# Nanobody design review: Dictyostelium prolyl 4-hydroxylase

The target is the Fe2OG dioxygenase domain of prolyl 4-hydroxylase subunit alpha from Dictyostelium discoideum.

Target sequence: NFNSIKTQTQLAVYLNGGRYIKHRDSFYSSESLTISRRITMIYYVNKDWKKGDGGELRLYTNNPNNTNQKELKQTEEFIDIEPIADRLLIFLSPFLEHEVLQCNFEPRIAITTWIY

Starting nanobody, numbered sequentially: EVQLLESGGGEVQPGGSLRLSCAASGFTFSNYVMSWYRQAPGKQREWVSTIFRRGITLYAESVKGRFTISRDNAKNTLYLQMSSLRAEDTAVYYCAKARPNTVALPTNPQSYDYWGQGTLVTVKP

Computed backbone of the complex, before any changes:
């Protein structure tokens, strides 16, 4: 019997013009690890998505090598994940900032599961 | 005033079919995402299906392949064609109008600002 794994699943839909600003799905803390989201899994179902449609998931992969204030603005590193059908994206919830770039189409559909 | 009026419910034998309608007024129907929900006695409202403004549809796993959501924007009417009905489909069925947000959670009842009064579907044992 498995009785200790907690999950939450959400169906999220973005319409034309929809976006979600940069965020994390949880914050790392030793006291909150037992009740916080640990793993983010996103399954995309947008069968007709094409380049230019928008709605990419921007994953910030920042390297902590910024050593002065001038370089802080230039050190953001990211990859853009196209939200194409049958793509499964998995990352650690407290460590990757991300955003949904503005959609130029609708609907942009994703099924997100968080594991606690 | 937004109004949603469901009709087409009734009693049916297992394996039977019904077509539900939801007549909408008081808003520009074609601009909104629309959904069906249902509520069985003693249970919480459960998402059934959603149709988006451009016609893409989503279904709960329990009804996929048996139910078809559709809309007629000229008649301001939402439909749910139900087939292969089972006893567990017995419920009051509700039409719901989504809020005008650009991000939606179709399976969350808080995404909807107006609900109809419901129409009862009874599938005999």
């Amino acid at each position: 019997n498995f009785n200790s794994i907690k999950t939450q699943t959400q169906l999220a839909v973005y319409l034309n013009g929809g976006r979600y600003i940069k965020h994390r799905d949880s914050f790392y803390s030793s006291e909150s690890l037992t009740i916080s989201r640990r793993i983010t899994m996103i399954y995309y179902v947008n069968k007709d998505w094409k380049k230019g449609d928008g709605g990419e998931l921007r994953l910030y992969t920042n390297n902590p090598n910024n050593t002065n204030q001038k370089e802080l603005k230039q050190t953001e590193e990211f990859i853009d994940i196209e939200p194409i059908a049958d793509r499964l994206l998995i990352f650690l919830s407290p460590f990757l900032e991300h955003e949904v770039l503005q959609c130029n189409f609708e609907p942009r559909i994703a099924i997100t599961t968080w594991i606690y | 005033e937004v109004q949603l009026l469901e009709s087409g419910g009734g009693e049916v034998q297992p394996g039977g079919s019904l077509r539900l309608s939801c007549a909408a007024s008081g808003f520009t129907f074609s601009n909104y995402v629309m959904s069906w929900y249902r509520q069985a006695p003693g249970k919480q409202r459960e998402w059934v299906s959603t149709i988006f403004r451009r016609g893409i549809t989503l279904y709960a796993e329990s009804v996929k392949g048996r139910f078809t959501i559709s809309r007629d924007n000229a008649k301001n009417t939402l439909y749910l064609q139900m087939s292969s009905l089972r006893a567990e489909d017995t419920a009051v069925y509700y039409c719901a109008k989504a809020r005008p947000n650009t991000v939606a959670l179709p399976t969350n009842p808080q995404s909807y600002d107006y609900w109809g009064q419901g129409t009862l579907v009874t599938v005999k044992p």

The structures and binding effects described here are model predictions, and experiments might show otherwise.

## 1. T107V

T107V, in CDR3, is expected to hurt binding relative to the starting nanobody, the first reference. Valine replaces threonine's hydroxyl with a methyl group. Neither design is placed reliably on the target, so contacts cannot explain the loss.

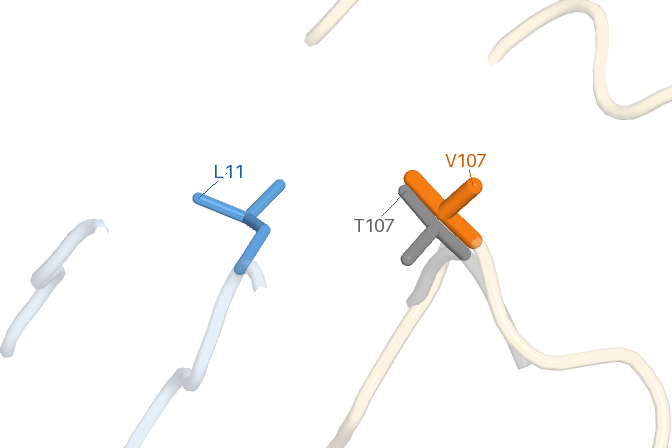
T107V near target L11, with the old side chain in gray, the new one in orange and target residues in blue. Each close-up shows one of several predicted models, with close polar atoms joined by dashes; only those that persist from model to model count as bonds in the text.

## 2. L105R

L105R is also expected to hurt. It trades a hydrophobic CDR3 side chain for a long, positively charged one, but the binding geometry remains too uncertain to interpret.

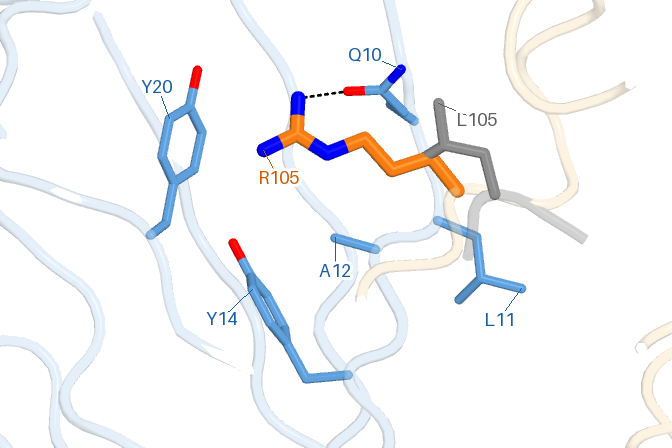
L105R with target Q10, L11, A12, Y14 and Y20.

## 3. V103I + A104L + L105R

Together, V103I + A104L + L105R are expected to help greatly, and this design becomes the reference. CDR3 now takes a defined position along a target strand. Binder I103 rests against target Y14, while binder R105 packs against and hydrogen-bonds to target Q10. Between them, L104 forms a backbone hydrogen bond with target V13 and packs against target L15.

The larger hydrophobic side chains may stabilize this backbone pairing. L105R hurts alone, so the gain appears to need at least one of its companions.

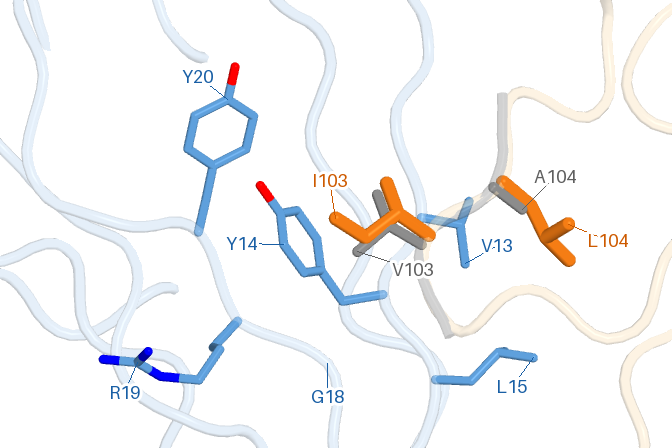
V103I + A104L with target V13, Y14, L15 and nearby loop residues.

## 4. N101R

Adding N101R is expected to hurt. Asparagine and arginine both only graze target L15, and neighboring binder T102 gains packing against target G17 and G18. These contacts do not explain the decline.

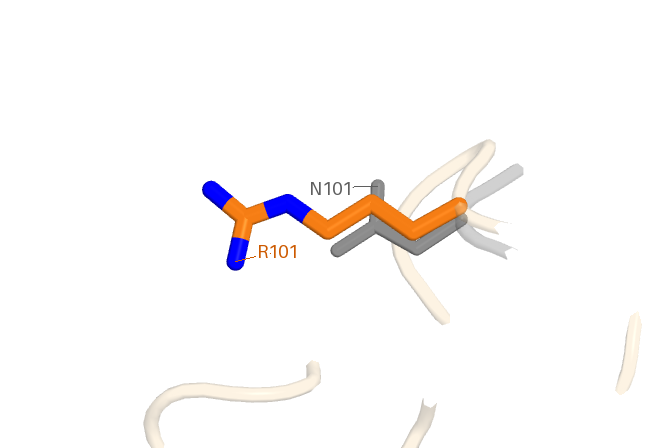
N101R, with no target residue close enough to be drawn.

## 5. N101R + T102A

The pair N101R + T102A is expected to hurt as well. Binder position 101 still just brushes target L15. Alanine at 102 keeps threonine's hydrogen bond to that leucine, since the bond uses only backbone atoms. N101R hurts by itself, so the effect of T102A is unclear.

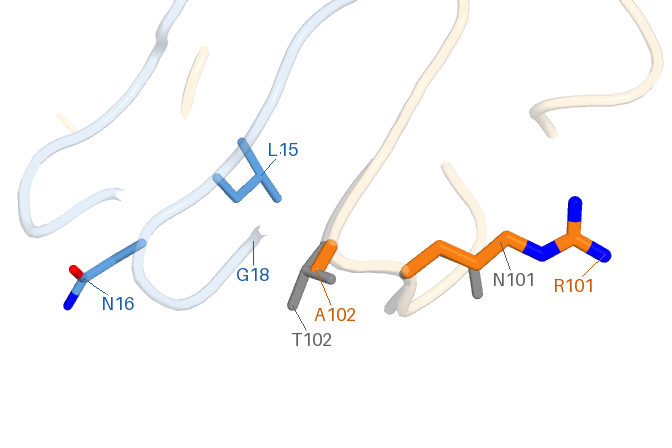
N101R + T102A with target L15, N16 and G18.

## 6. T102A + I103V + R105N

T102A + I103V + R105N is expected to hurt binding. Binder A102 keeps the backbone bond to target L15, and binder V103 still meets target Y14. The shorter asparagine at 105 lies against target Q10 and L11 but lacks arginine's hydrogen bond to Q10.

That loss may contribute, although no change is isolated. A new hydrogen bond from binder R54 to the target E106 backbone, and new packing of binder L104 against target V13, evidently do not compensate.

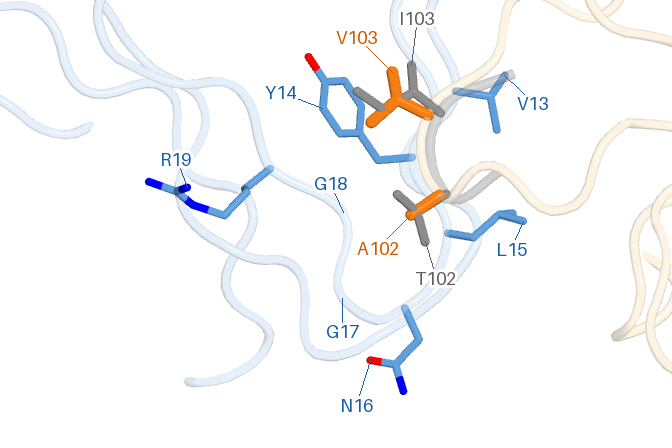
T102A + I103V beside the target segment from V13 to R19.

## 7. N101R + Q110D

With N101R + Q110D, predicted binding is about unchanged, and the reference stays. Binder position 101 remains at the fringe of target L15, and neither residue at 110 touches the target consistently. Aspartate might offset arginine's added charge, but the contacts offer no explanation.

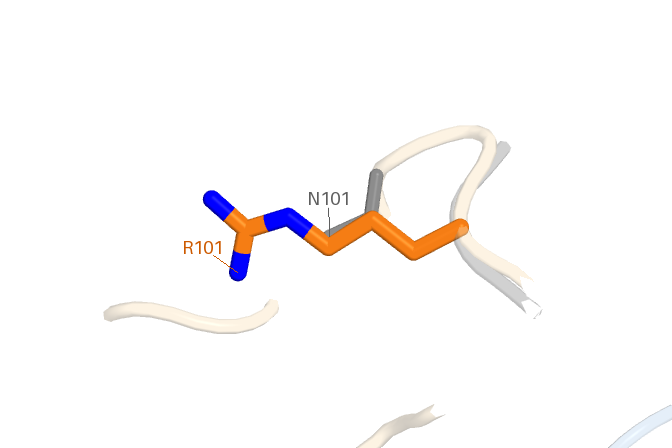
N101R, with no target residue within drawing range.

## 8. R54G + T102A + P109L

R54G + T102A + P109L is expected to hurt severely. Glycine removes the CDR2 arginine's contact with target E106. Binder A102 retains its backbone bond, and binder position 109 has no stable target contact before or after.

Packing also disappears elsewhere: binder V33, F52 and L58 lose target L15, P107 and I109, respectively. Adding glycine and removing proline can both loosen loops, which might explain this wider disruption, though no single change can be blamed.

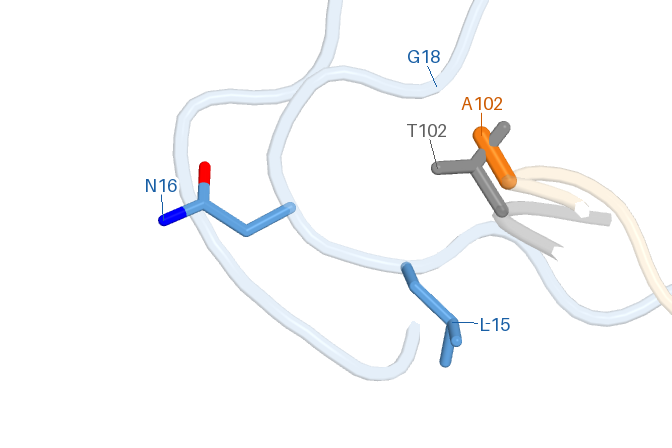
T102A with target L15, N16 and G18.

## 9. T102L

T102L is expected to help slightly and is carried into the reference. Leucine preserves the backbone bond to target L15 and adds packing against target G17 and G18. Glycines leave their backbone accessible, and leucine may fit that surface a little better than threonine does.

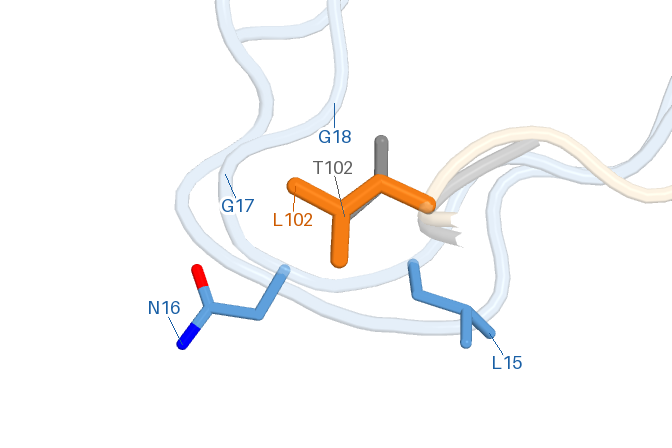
T102L beside target L15, N16, G17 and G18.

## 10. N31D + L102A

Little difference is expected from N31D + L102A, and neither change is kept. Position 31, in CDR1, has no lasting target contact in either form. Alanine at 102 keeps the backbone bond but gives up target G17 and G18. Meanwhile, binder R54 gains packing against target F105 and a hydrogen bond to the target E106 backbone, possibly balancing a small loss.

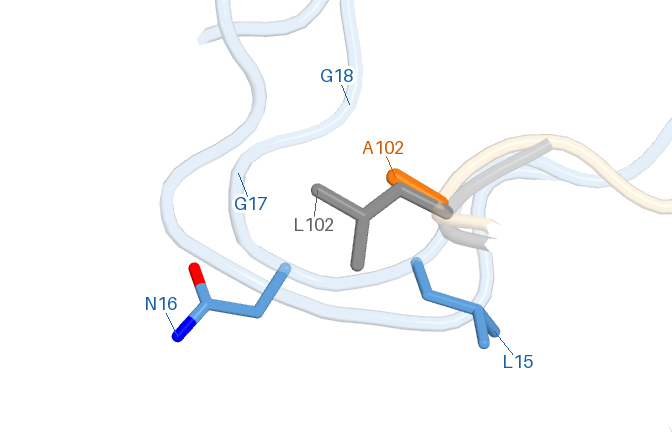
L102A beside target L15, N16, G17 and G18.

## 11. I103V

I103V is expected to hurt, though with some doubt. Both side chains pack against target Y14. Valine is one carbon smaller and may cover the aromatic ring less fully, but the contact itself survives. The reference keeps isoleucine.

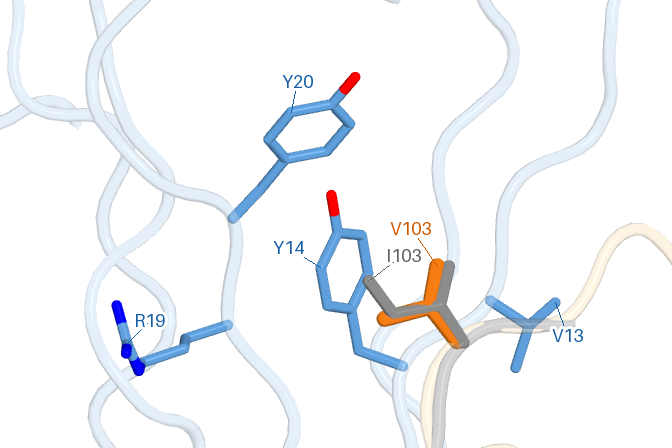
I103V with target V13, Y14, R19 and Y20.

## 12. I56E + N101R

The combination I56E + N101R is expected to help slightly, making this design the reference. In CDR2, glutamate packs against target P107 as isoleucine does, presumably through its methylene groups. Binder R101 only skims target L15, so the contacts do not explain the gain.

As in design 7, N101R fares better with an acidic partner than it does alone. Charge balance could matter, but I56E is not tested separately.

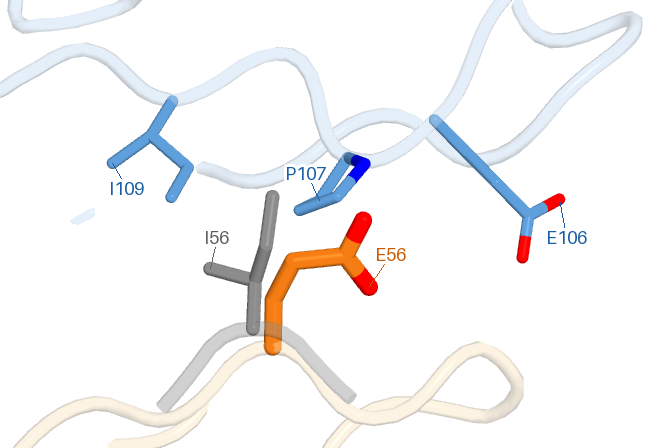
I56E with target E106, P107 and I109.

## 13. L102N + T107I

L102N + T107I leaves predicted binding about the same and is not adopted. Binder N102 retains the backbone bond to target L15 and the packing against target G17 and G18. Binder I107 meets target L11, as threonine does. Both sites may tolerate a shift in polarity, or the effects may cancel.

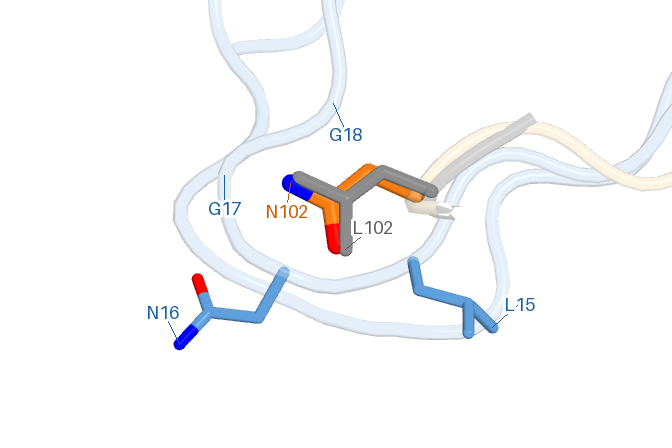
L102N beside target L15, N16, G17 and G18.

## 14. R54G

On its own, R54G is expected to be roughly neutral, and the reference stands. The change removes both packing and a salt bridge with target E106. That pairing appears dispensable, perhaps because binder R53 also pairs with the same glutamate. The large loss in design 8 may therefore involve its other changes or its different reference.

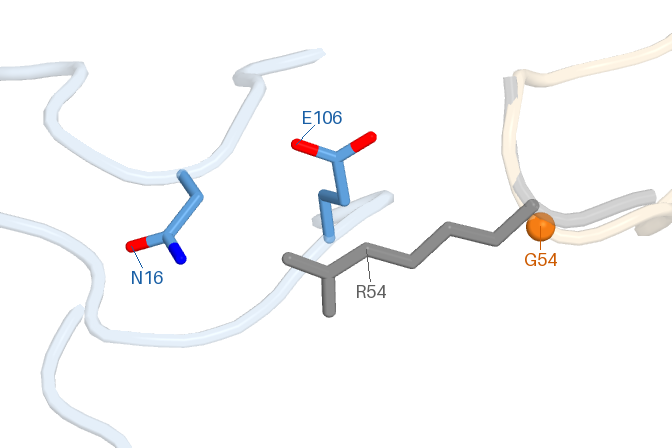
R54G with target N16 and E106.

## 15. L104A

The reversion L104A is expected to hurt greatly. In the reference, binder L104 bonds to the backbone of target V13 and packs against target L15. With alanine, the nanobody no longer has a reliable placement.

Alanine can make the same backbone bond, so the loss points to leucine's side chain. Its hydrophobic bulk probably holds CDR3 against the strand, which suggests a major role for A104L in design 3.

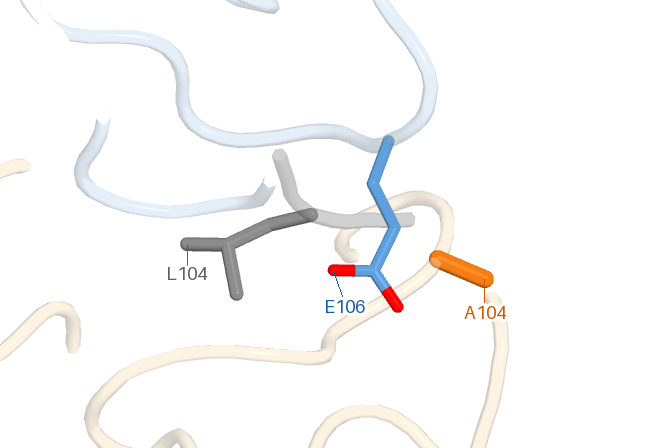
L104A with target E106, the old binder overlaid on the new pose.

## 16. R53I + R54H + R105T

Replacing three arginines through R53I + R54H + R105T is expected to hurt severely. Binder I53 loses arginine's packing against target L15 and its salt bridge to target E106, which it now scarcely reaches. Binder H54 touches that glutamate without a salt bridge, and binder T105 touches target Q10 without a hydrogen bond. New packing of binder F52 against target L15 does not rescue the design.

Because R54 can be removed alone, the likelier causes are the change at 53, the change at 105, or leaving target E106 with no charged partner.

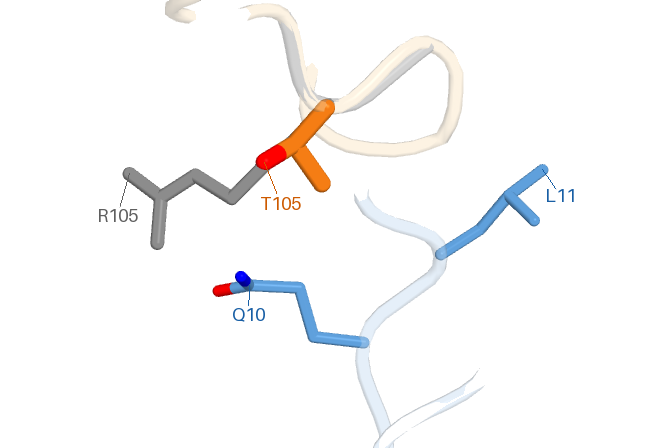
R105T with target Q10 and L11.

## 17. R54S

No appreciable effect is expected from R54S, so the reference keeps arginine. Serine gives up the salt bridge and only brushes target E106 and P107. Binder R53 also loses its packing against target L15, and binder E56 comes near the like-charged target D48. Tolerance of both serine and glycine suggests that the side chain at 54 adds little.

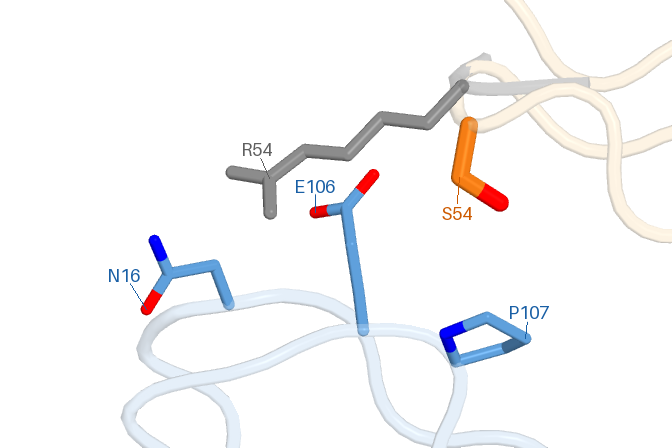
R54S with target N16, E106 and P107.

## 18. L102Q

L102Q is expected to hurt. Glutamine keeps the backbone bond to target L15 and still lies against target G17 and G18, but binder R53 loses contact with target L15. That same loss is tolerated in design 17, and polar asparagine is tolerated at 102 in design 13. Neither contacts nor polarity alone explain the result.

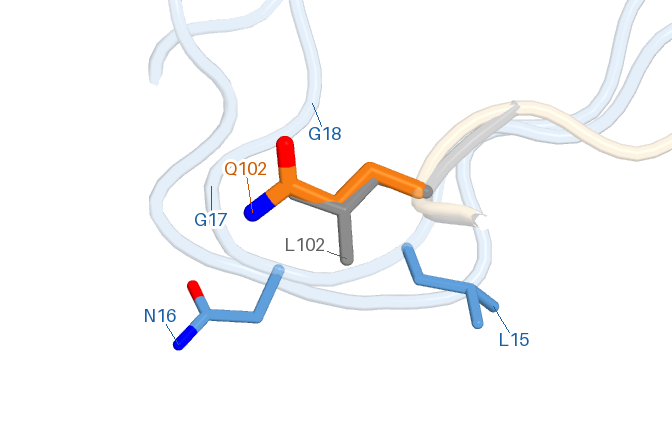
L102Q beside target L15, N16, G17 and G18.

## 19. I103V

Tried against the current reference, I103V is expected to make little difference and is not kept. Valine again preserves the contact with target Y14. Together with design 11, this suggests that any preference for isoleucine is uncertain or depends on the surrounding sequence.

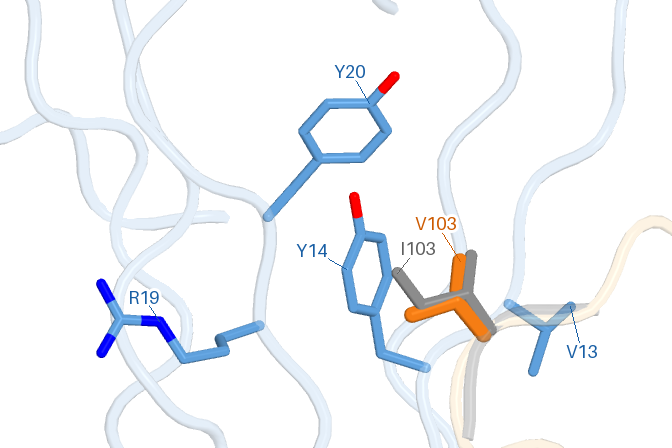
I103V with target V13, Y14, R19 and Y20.

## What the predictions favor

Design 12 is the best overall, with far better predicted binding than the start and a confidently modelled interface. It carries I56E + N101R + T102L + V103I + A104L + L105R.

Final sequence: EVQLLESGGGEVQPGGSLRLSCAASGFTFSNYVMSWYRQAPGKQREWVSTIFRRGETLYAESVKGRFTISRDNAKNTLYLQMSSLRAEDTAVYYCAKARPRLILRPTNPQSYDYWGQGTLVTVKP

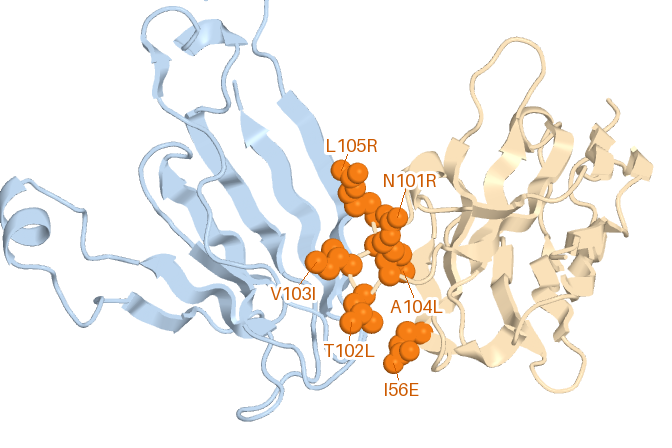
The final complex, with the target in pale blue, the binder in pale orange and side chains that differ from the start as orange spheres.

The predictions favor a CDR3 that runs along target Q10 to L15, with binder positions 102 and 104 pairing backbone to backbone. Leucine at 104, against target L15, is the best-supported side-chain requirement. Binder position 103 suits isoleucine, or possibly valine, against target Y14. Leucine has a slight edge over threonine at 102, beside the target's glycines. Arginine at 105 supplies a hydrogen bond to target Q10, although its benefit is never isolated. Binder P106 and T107 continue the packing at target L11.

Around this loop, the modelled interface has hydrophobic support: binder V33 on target L15, binder F52 on target V13 and P107, and binder L58 on target L11 and I109. None of these is varied directly. Arginine at binder 53 is worth keeping opposite target E106, whereas position 54 accepts small residues and position 56 accepts glutamate alongside R101.

Above all, the predictions argue against shrinking binder L104 to alanine, replacing R53, R54 and R105 together, or combining R54G + T102A + P109L. They also disfavor glutamine at 102, and N101R without an accompanying acidic change.